# Minibinder variants against a bacterial zinc-ribbon domain-containing protein

A lone phenylalanine is the only aromatic residue at the binding site of this bacterial zinc-ribbon domain-containing protein. The rest of the site is largely helical and rich in alanine, with larger aliphatic and charged side chains interspersed. The binder is a 90-residue helical minibinder. All structures and binding effects here come from computation rather than experiment.

Target sequence: MDDKVKELLDRIRSTAADAADAAAGTARVAGKRAGQMVDVAKLNVQLFDLSGEYNDVLRQLGEVMYQTHKGESQDEEKIAGLLTQADELSGKIAELRERIAALRQSRTCPNCGAVCGKDDQFCRRCGGSL

Starting binder sequence: GPEEEAEAILAGAIIIILIVDSIDRMIEAYEKGKVSAEEVIERLRDLLEFLESNEEMRRAVPPLVEELKEVIKLLIEYYEKKKEEEEAAQ

Backbone model:
């Protein structure tokens, strides 16, 4: 990896940290709009991390399958553990994808704060115009 | 008001840090063989689209958004070359 790119990322992180520190004294901690933006970003980061773990589990299963093909002994406990991990990760990934899709297709009602569909004309809770 | 502007700056800055940390983990995952160049490119394009479409962030922290977009574009170019190398090695 180009060291220049890594240096640029570090500078961006440092500048962002300074900006966050400067803003924190004036900002209200419980701002709803700001919190929603951060929540979507957190879900996307979690999805990327879980996808990497899932691919790593599948890679390990592939290595075991190839070793079995070459006549090496199977570790039945290891295989069962990897399959269990794959099932768990697959489920979490699917759930995160649904949550992200719902947030991207949702909006907050300006009158009552209810979560509504992005294209809704009226709030499902209060009936207010969207 | 000044409090709403500060909230936007705080949120924007936090999101910038989250994205940089995610990019760092993405680079590491590629180097360890856990993800393909194509997976990294797809994710980087999603991040770029997020930054390009988020008008609130662009207004709140414009230099950070623009600088991060440029770094993401450089990384996409880098991984496009890696993808070509991977395909040629098959």
């Amino acid at each position: 990896m180009d060291d220049k790119v890594k240096e640029l990322l570090d500078r961006i992180r440092s500048t962002a940290a300074d900006a966050a520190d400067a803003a924190a004294g004036t900002a209200r901690v419980a701002g709803k709009r700001a919190g929603q933006m951060v929540d979507v970003a957190k879900l996307n980061v979690q999805l990327f991390d879980l996808s990497g773990e899932y691919n790593d589990v599948l890679r390990q299963l592939g290595e075991v399958m190839y070793q079995t093909h070459k006549g090496e002994s199977q570790d039945e406990e290891k295989i069962a553990g990897l399959l269990t991990q794959a099932d768990e990760l697959s489920g979490k990934i699917a759930e995160l994808r649904e949550r992200i899709a719902a947030l991207r297709q949702s909006r907050t009602c300006p009158n009552c704060g209810a979560v509504c569909g992005k294209d809704d004309q009226f709030c499902r809770r209060c009936g207010g115009s969207l | 008001g000044p409090e709403e502007e500060a909230e936007a700056i705080l949120a924007g800055a936090i999101i910038i840090i989250l994205i940089v940390d995610s990019i760092d983990r993405m680079i590491e995952a590629y180097e360890k063989g856990k993800v393909s160049a194509e997976e990294v490119i797809e994710r980087l394009r999603d991040l770029l689209e997020f930054l390009e479409s988020n008008e609130e962030m662009r207004r709140a922290v414009p230099p950070l958004v623009e600088e991060l977009k440029e770094v993401i574009k450089l990384l996409i170019e880098y991984y496009e070359k890696k993808k070509e190398e991977e395909e040629a090695a098959q």

Each variant is built on and compared with the reference, the best design so far, initially the starting binder. Target residues are labelled as such; all others belong to the binder.

## 1. D21W and V71L

Asp21 in helix 1 forms a salt bridge with target Arg13, and Val71 in helix 4 rests against target Leu8 and Leu9. Placed in the reference, D21W and V71L shift predicted binding unfavorably.

Trp21 meets target Val45, while Leu71 adds target Ile12. The extra packing may not repay the lost charge pair, although the two effects cannot be separated.

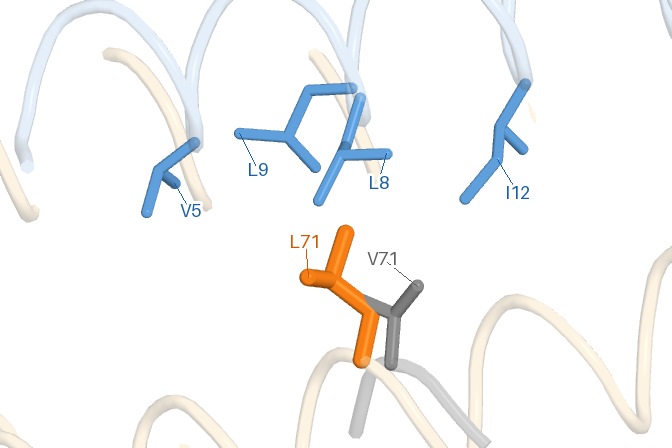
V71L beside target Val5, Leu8, Leu9 and Ile12, with the old side chain gray, the new one orange and target residues blue. Here and below, any dashes link polar atoms that lie close in one sampled model; a bond that most other predictions lack is treated as absent in the text.

## 2. E4S, E39A and L75M

Glu4 in helix 1 grazes target Arg28, Glu39 in helix 2 hydrogen-bonds to target Asn55, and Leu75 in helix 4 contacts target Met1 and Val5. The variant is expected to keep the affinity of the reference, which stays in place.

Ser4 and Ala39 make no lasting contact, and Met75 retains only target Val5. Arg25 loses its salt bridge to target Asp49 as Glu67 gains one to target Arg11, so losses and gains may cancel.

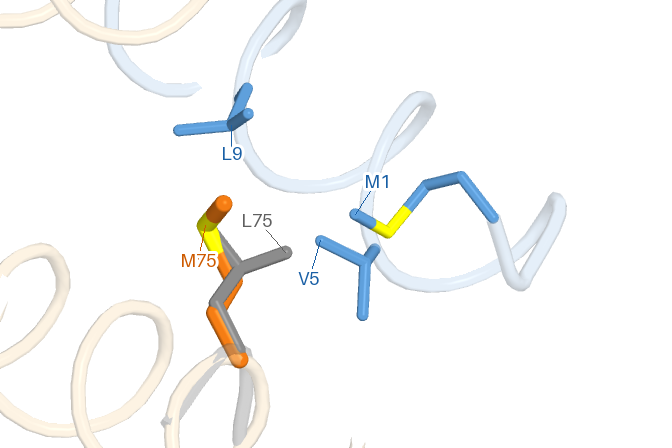
L75M near target Met1, Val5 and Leu9, with the old binder superimposed on the new pose.

## 3. I15E and R43K

Ile15 in helix 1 lies against target Met37 and Ala41, and Arg43 in helix 2 against target Phe48. In the models, this variant seems to bind more strongly than the reference, and both changes carry forward.

Glu15 still touches target Ala41 and hydrogen-bonds to target Asn44. Lys43 keeps target Phe48 and replaces Arg25 as the partner of target Asp49. Either change may help by combining packing along its carbon chain with a matched polar tip.

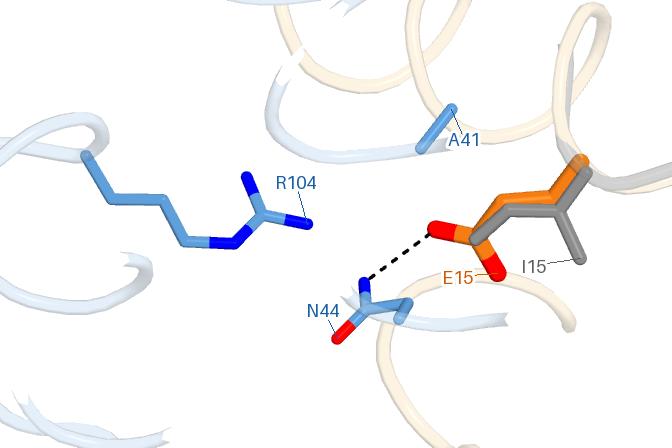
I15E near target Ala41, Asn44 and Arg104, with the old binder superimposed on the new pose.

## 4. E7M and L18I

In helix 1, Glu7 contacts target Met37 and forms a salt bridge with target Arg33, while Leu18 covers target Ala41, Lys42 and Val45. Together, E7M and L18I make predicted binding weaker.

Met7 keeps the same neighbors but cannot pair charges, and Ile18 no longer reaches target Ala41. Either loss could account for the decline.

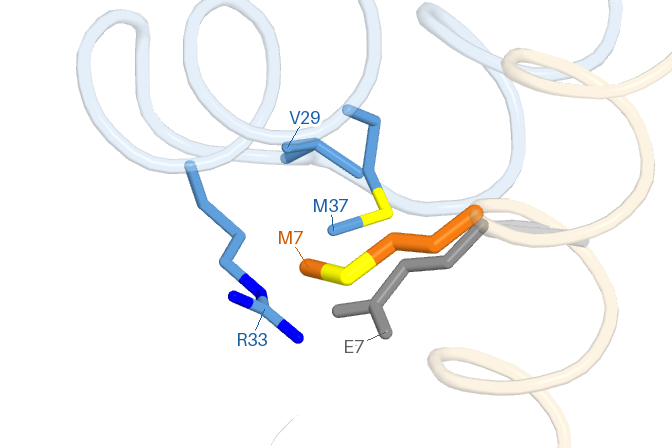
E7M with target Val29, Arg33 and Met37.

## 5. L10Q and I17L

Also in helix 1, Leu10 sits among target Ala20, Ala34 and Met37, and Ile17 meets target Ala16 and Ala17. Set against the reference, the variant is predicted to be a far weaker binder.

Gln10 contacts target Ala24 instead, Leu17 lies against target Arg13 and Ala16, and the salt bridge from Asp21 to target Arg13 disappears. Placing an amide on a nonpolar patch is probably costly, though the rearrangement around Leu17 may also contribute.

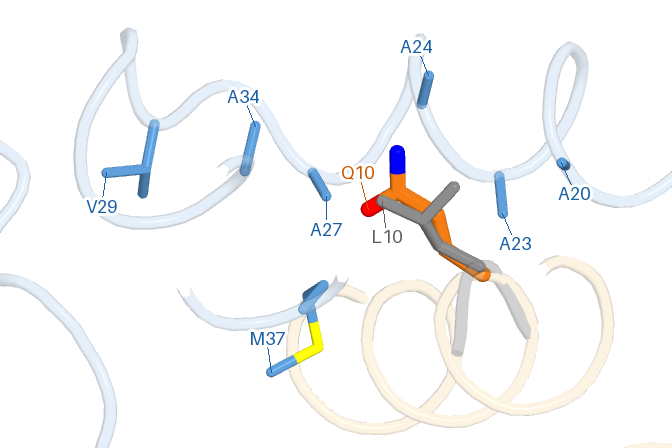
L10Q with target Ala20, Ala24, Ala34, Met37 and their neighbors.

## 6. A11D, I17M and F50W

In helix 1, Ala11 brushes target Met37 and Ala41, and Ile17 contacts target Ala16 and Ala17; Phe50 in helix 2 meets target Phe48. Introduced into the reference, these changes shift computed binding unfavorably.

Met17 preserves its partners, but neither Asp11 nor Trp50 holds a contact. A carboxylate facing nonpolar residues and the loss of aromatic packing are both plausible causes.

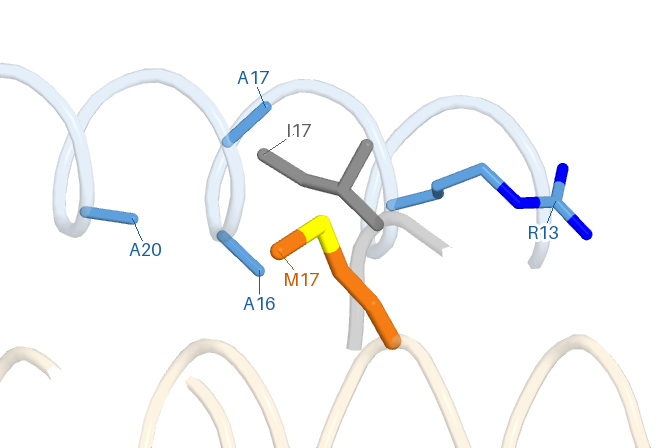
I17M with target Arg13, Ala16, Ala17 and Ala20.

## 7. F50K, E52Q and V71A

In helix 2, Phe50 contacts target Phe48 and Glu52 has no stable partner; Val71 in helix 4 fits against target Leu8, Leu9 and Ile12. This variant is expected to lose a great deal of affinity.

Lys50 still meets target Phe48, Gln52 stays unengaged, and Ala71 falls short of target Ile12. Glu15 also loses its hydrogen bond to target Asn44. Removing hydrophobic bulk from separate helices may loosen the wider interface.

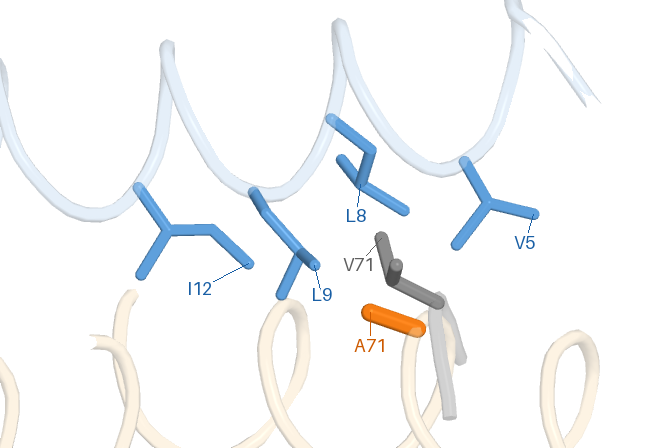
V71A with target Val5, Leu8, Leu9 and Ile12.

## 8. L18V and I27L

Along helix 1, Leu18 spans target Ala41, Lys42 and Val45, and Ile27 touches target Met1. The modelled variant appears to bind less strongly than the reference.

Val18 misses target Val45, Leu27 disengages, and contacts earlier in the helix reshuffle. The shorter reach of valine and the altered branching at position 27 may both impair the fit.

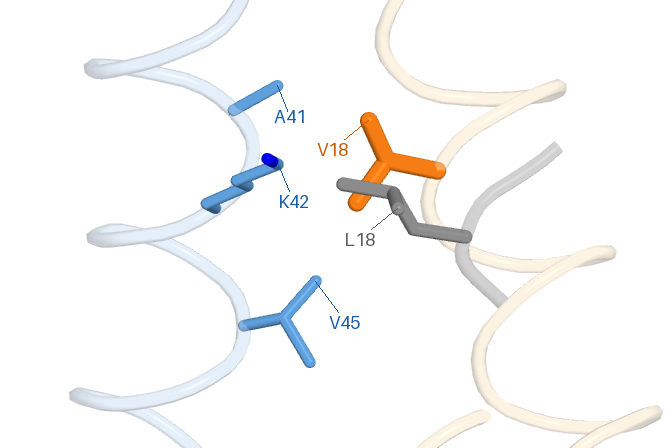
L18V with target Ala41, Lys42 and Val45.

## 9. E7Q, V20M and I23W

All three positions lie in helix 1: Glu7 pairs with target Arg33, Val20 contacts target Leu9 and Arg13, and Ile23 also meets target Leu9. The changes make predicted binding much weaker.

Gln7 stays beside target Arg33 and Met37 without the salt bridge. Met20 adds target Ile12, but Trp23 only skims target Leu9. The missing charge, poorly accommodated bulk, or both may be responsible.

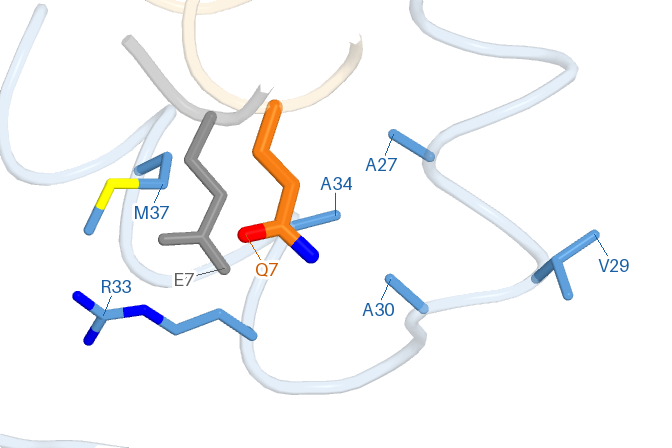
E7Q with target Arg33, Met37 and surrounding residues.

## 10. P2K and A6F

At the start of helix 1, Pro2 rests on target Arg28, and Ala6 lightly touches target Ala23, Thr26 and Val29. Compared with the reference, the variant is computed to be an equivalent binder and is not adopted.

Phe6 settles against target Ala23 and Thr26, while Lys2 has no persistent contact. These effects may offset each other, or both may be small.

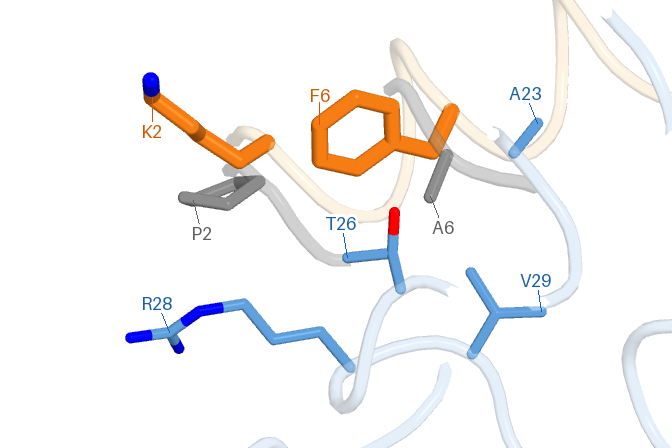
A6F and P2K with target Ala23, Thr26, Arg28 and Val29.

## 11. L18A and L47F

Leu18 in helix 1 covers target Ala41, Lys42 and Val45, and Leu47 in helix 2 adjoins target Phe48. In the reference background, L18A and L47F shift modelled binding unfavorably.

Ala18 retains only target Val45, and Phe47 merely grazes target Phe48 and Asp49. Like isoleucine and valine, alanine covers less of this patch than Leu18, suggesting that leucine fits best, although each replacement comes with another change.

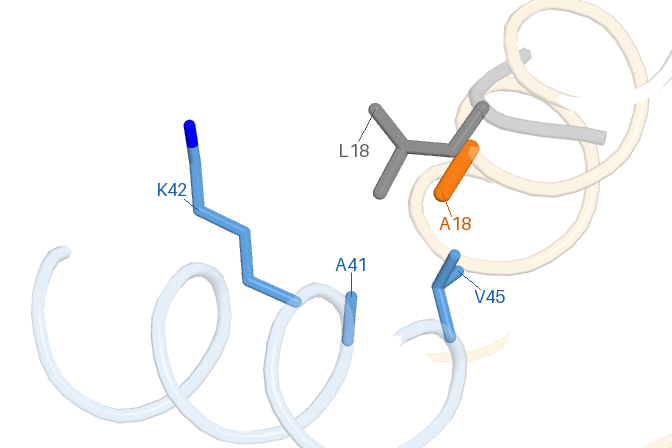
L18A with target Ala41, Lys42 and Val45.

## 12. D24A, E56A and Y78H

Asp24 in helix 1 sits near the like charge of target Asp10, and Glu56 in helix 3 brushes target Arg104 and Val115. Tyr78 in helix 4 lies against target Met1 and hydrogen-bonds to its backbone. The variant is predicted to keep about the same affinity, so the reference stands.

Ala24 makes no contact, Ala56 skims target Arg104, and His78 only grazes target Met1 and Asp2. Relief of charge repulsion may balance the lost tyrosine interactions.

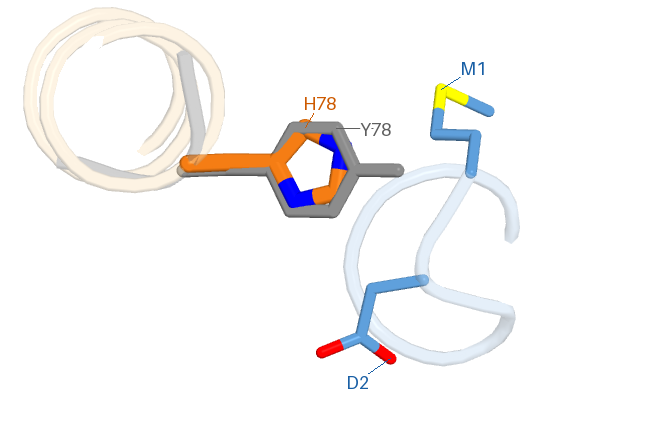
Y78H with target Met1 and Asp2.

## 13. D46L and E56W

Asp46 in helix 2 contacts target Phe48, while Glu56 in helix 3 lies just within reach of target Arg104 and Val115. By prediction, this variant seems to bind less strongly than the reference.

Leu46 meets target Asn55 instead, Trp56 leans on target Arg104, and Lys43 loses its salt bridge to target Asp49. Withdrawal of position 46 from target Phe48 may matter, but the contacts offer no clear explanation.

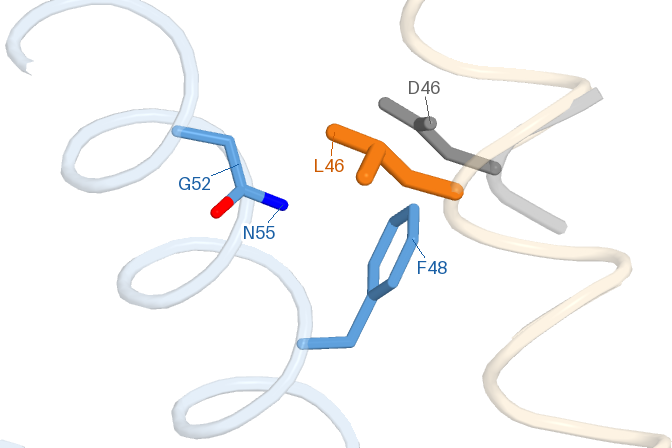
D46L with target Phe48, Gly52 and Asn55.

## 14. L10I and D46R

Leu10 in helix 1 contacts target Ala20, Ala34 and Met37, and Asp46 in helix 2 borders target Phe48. L10I and D46R make predicted binding stronger, and the variant becomes the reference.

Ile10 lies against target Ala24, Val29 and Met37, staying nonpolar where glutamine does not. Arg46 keeps target Phe48, and arginine generally suits an aromatic face better than aspartate does. Either could explain the gain, which comes despite loss of the salt bridge between Lys43 and target Asp49.

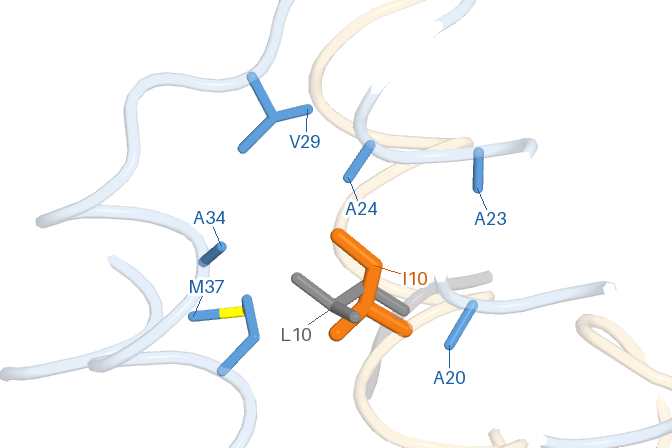
L10I with target Ala20, Ala23, Ala24, Val29, Ala34 and Met37.

## 15. A13G, I14V and E39R

In helix 1, Ala13 meets target Ala16 and Ala20, and Ile14 meets target Val38 and Ala41; Glu39 in helix 2 now lacks a stable partner. Set against the reference, this variant is an equivalent binder in the models and is not retained.

Gly13 only brushes target Ala16, Val14 keeps its partners, and Arg39 remains free. New packing by Ile10, Ala11 and Leu47 may compensate for the trimmed side chains.

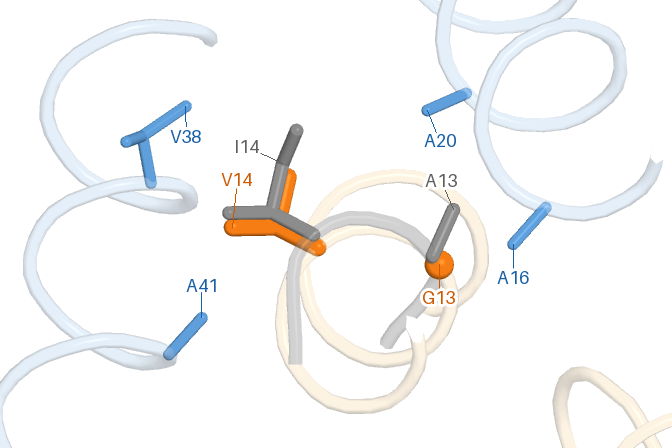
I14V and A13G with target Ala16, Ala20, Val38 and Ala41.

## 16. P2A, E3Q and A11V

In helix 1, Pro2 and Glu3 graze target Ala27, and Ala11 scarcely reaches target Met37, Val40 and Ala41. Placed in the reference, the changes shift predicted binding favorably, and all carry forward.

Ala2 and Gln3 make only glancing contacts, with target Ala27 and Arg33 respectively. Val11 now sits firmly against target Met37, Val40 and Ala41. Filling this nonpolar gap is a plausible explanation, although no variant isolates it.

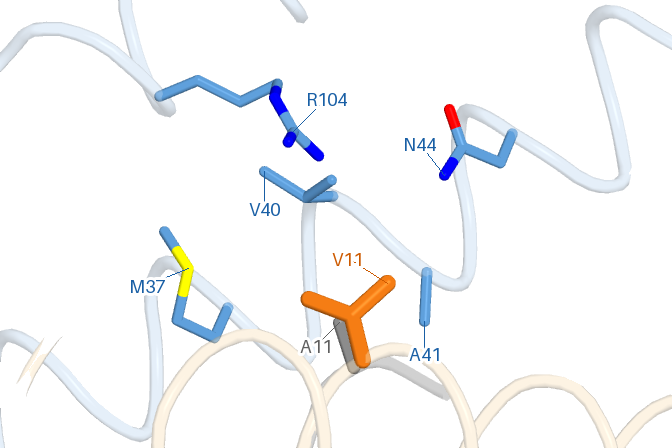
A11V with target Met37, Val40, Ala41, Asn44 and Arg104.

## 17. E7Q and Y79K

Glu7 in helix 1 pairs with target Arg33 and touches target Met37, while Tyr79 in helix 4 rests on target Met1. The variant is expected to lose much affinity.

Gln7 keeps only target Met37, Lys79 disengages, and the binder shifts on the target, with Ala6 and Ile9 leaving target Ala23. The salt bridge and the tyrosine packing may both help hold the binder in register.

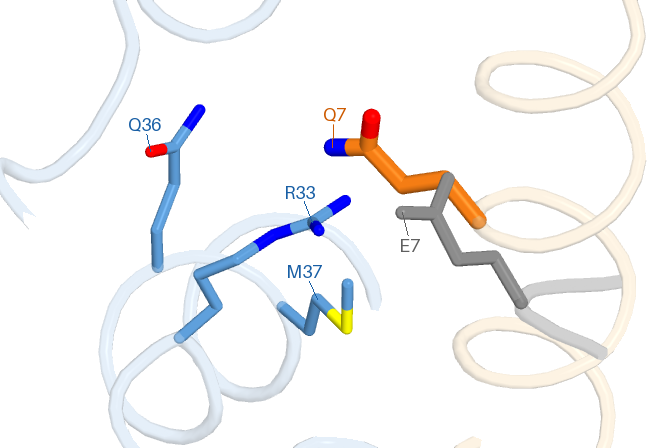
E7Q near target Arg33, Gln36 and Met37, with the old binder superimposed on the new pose.

## The final design and what the predictions favor

Variant 16 is the best overall and is predicted to bind far better than the starting binder. It carries P2A, E3Q, L10I, A11V, I15E, R43K and D46R.

Final binder sequence: GAQEEAEAIIVGAIEIILIVDSIDRMIEAYEKGKVSAEEVIEKLRRLLEFLESNEEMRRAVPPLVEELKEVIKLLIEYYEKKKEEEEAAQ

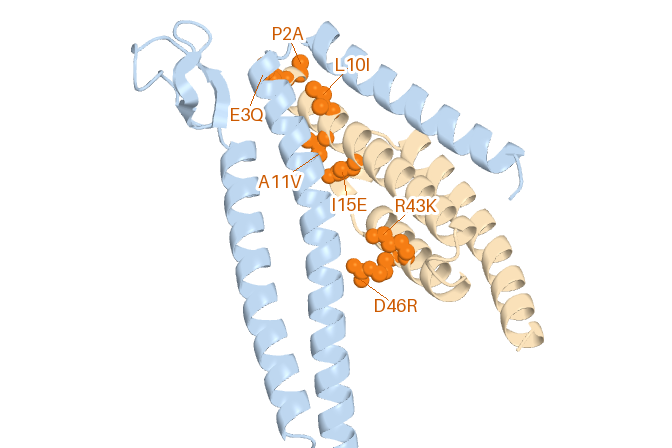
The final complex, with the target pale blue, the binder pale orange and side chains that differ from the start as orange spheres.

Because every variant combines changes, preferences at single positions remain inferences. The predictions favor an aliphatic face on helix 1 against the target's alanine-rich helices, with Ile10, Val11, Ile17 and Leu18 at its center and either isoleucine or valine at position 14. Val20, Ile23 and Ile27 extend this face toward target Leu9 and Met1, where helix 4 contributes Val71 and Tyr79.

Around this core, they favor polar side chains with matching partners: Glu7 for target Arg33, Glu15 for target Asn44 and Asp21 for target Arg13. Near target Phe48, the preferred combination is Lys43, Arg46 and Phe50. Positions 2, 4, 6 and 39 appear tolerant.

The predictions disfavor neutralizing Glu7, placing polar residues at positions 10 or 11, shortening or rebranching Leu18, and resizing Val71. Bulk alone appears unhelpful, since every variant that introduces tryptophan has weaker predicted binding.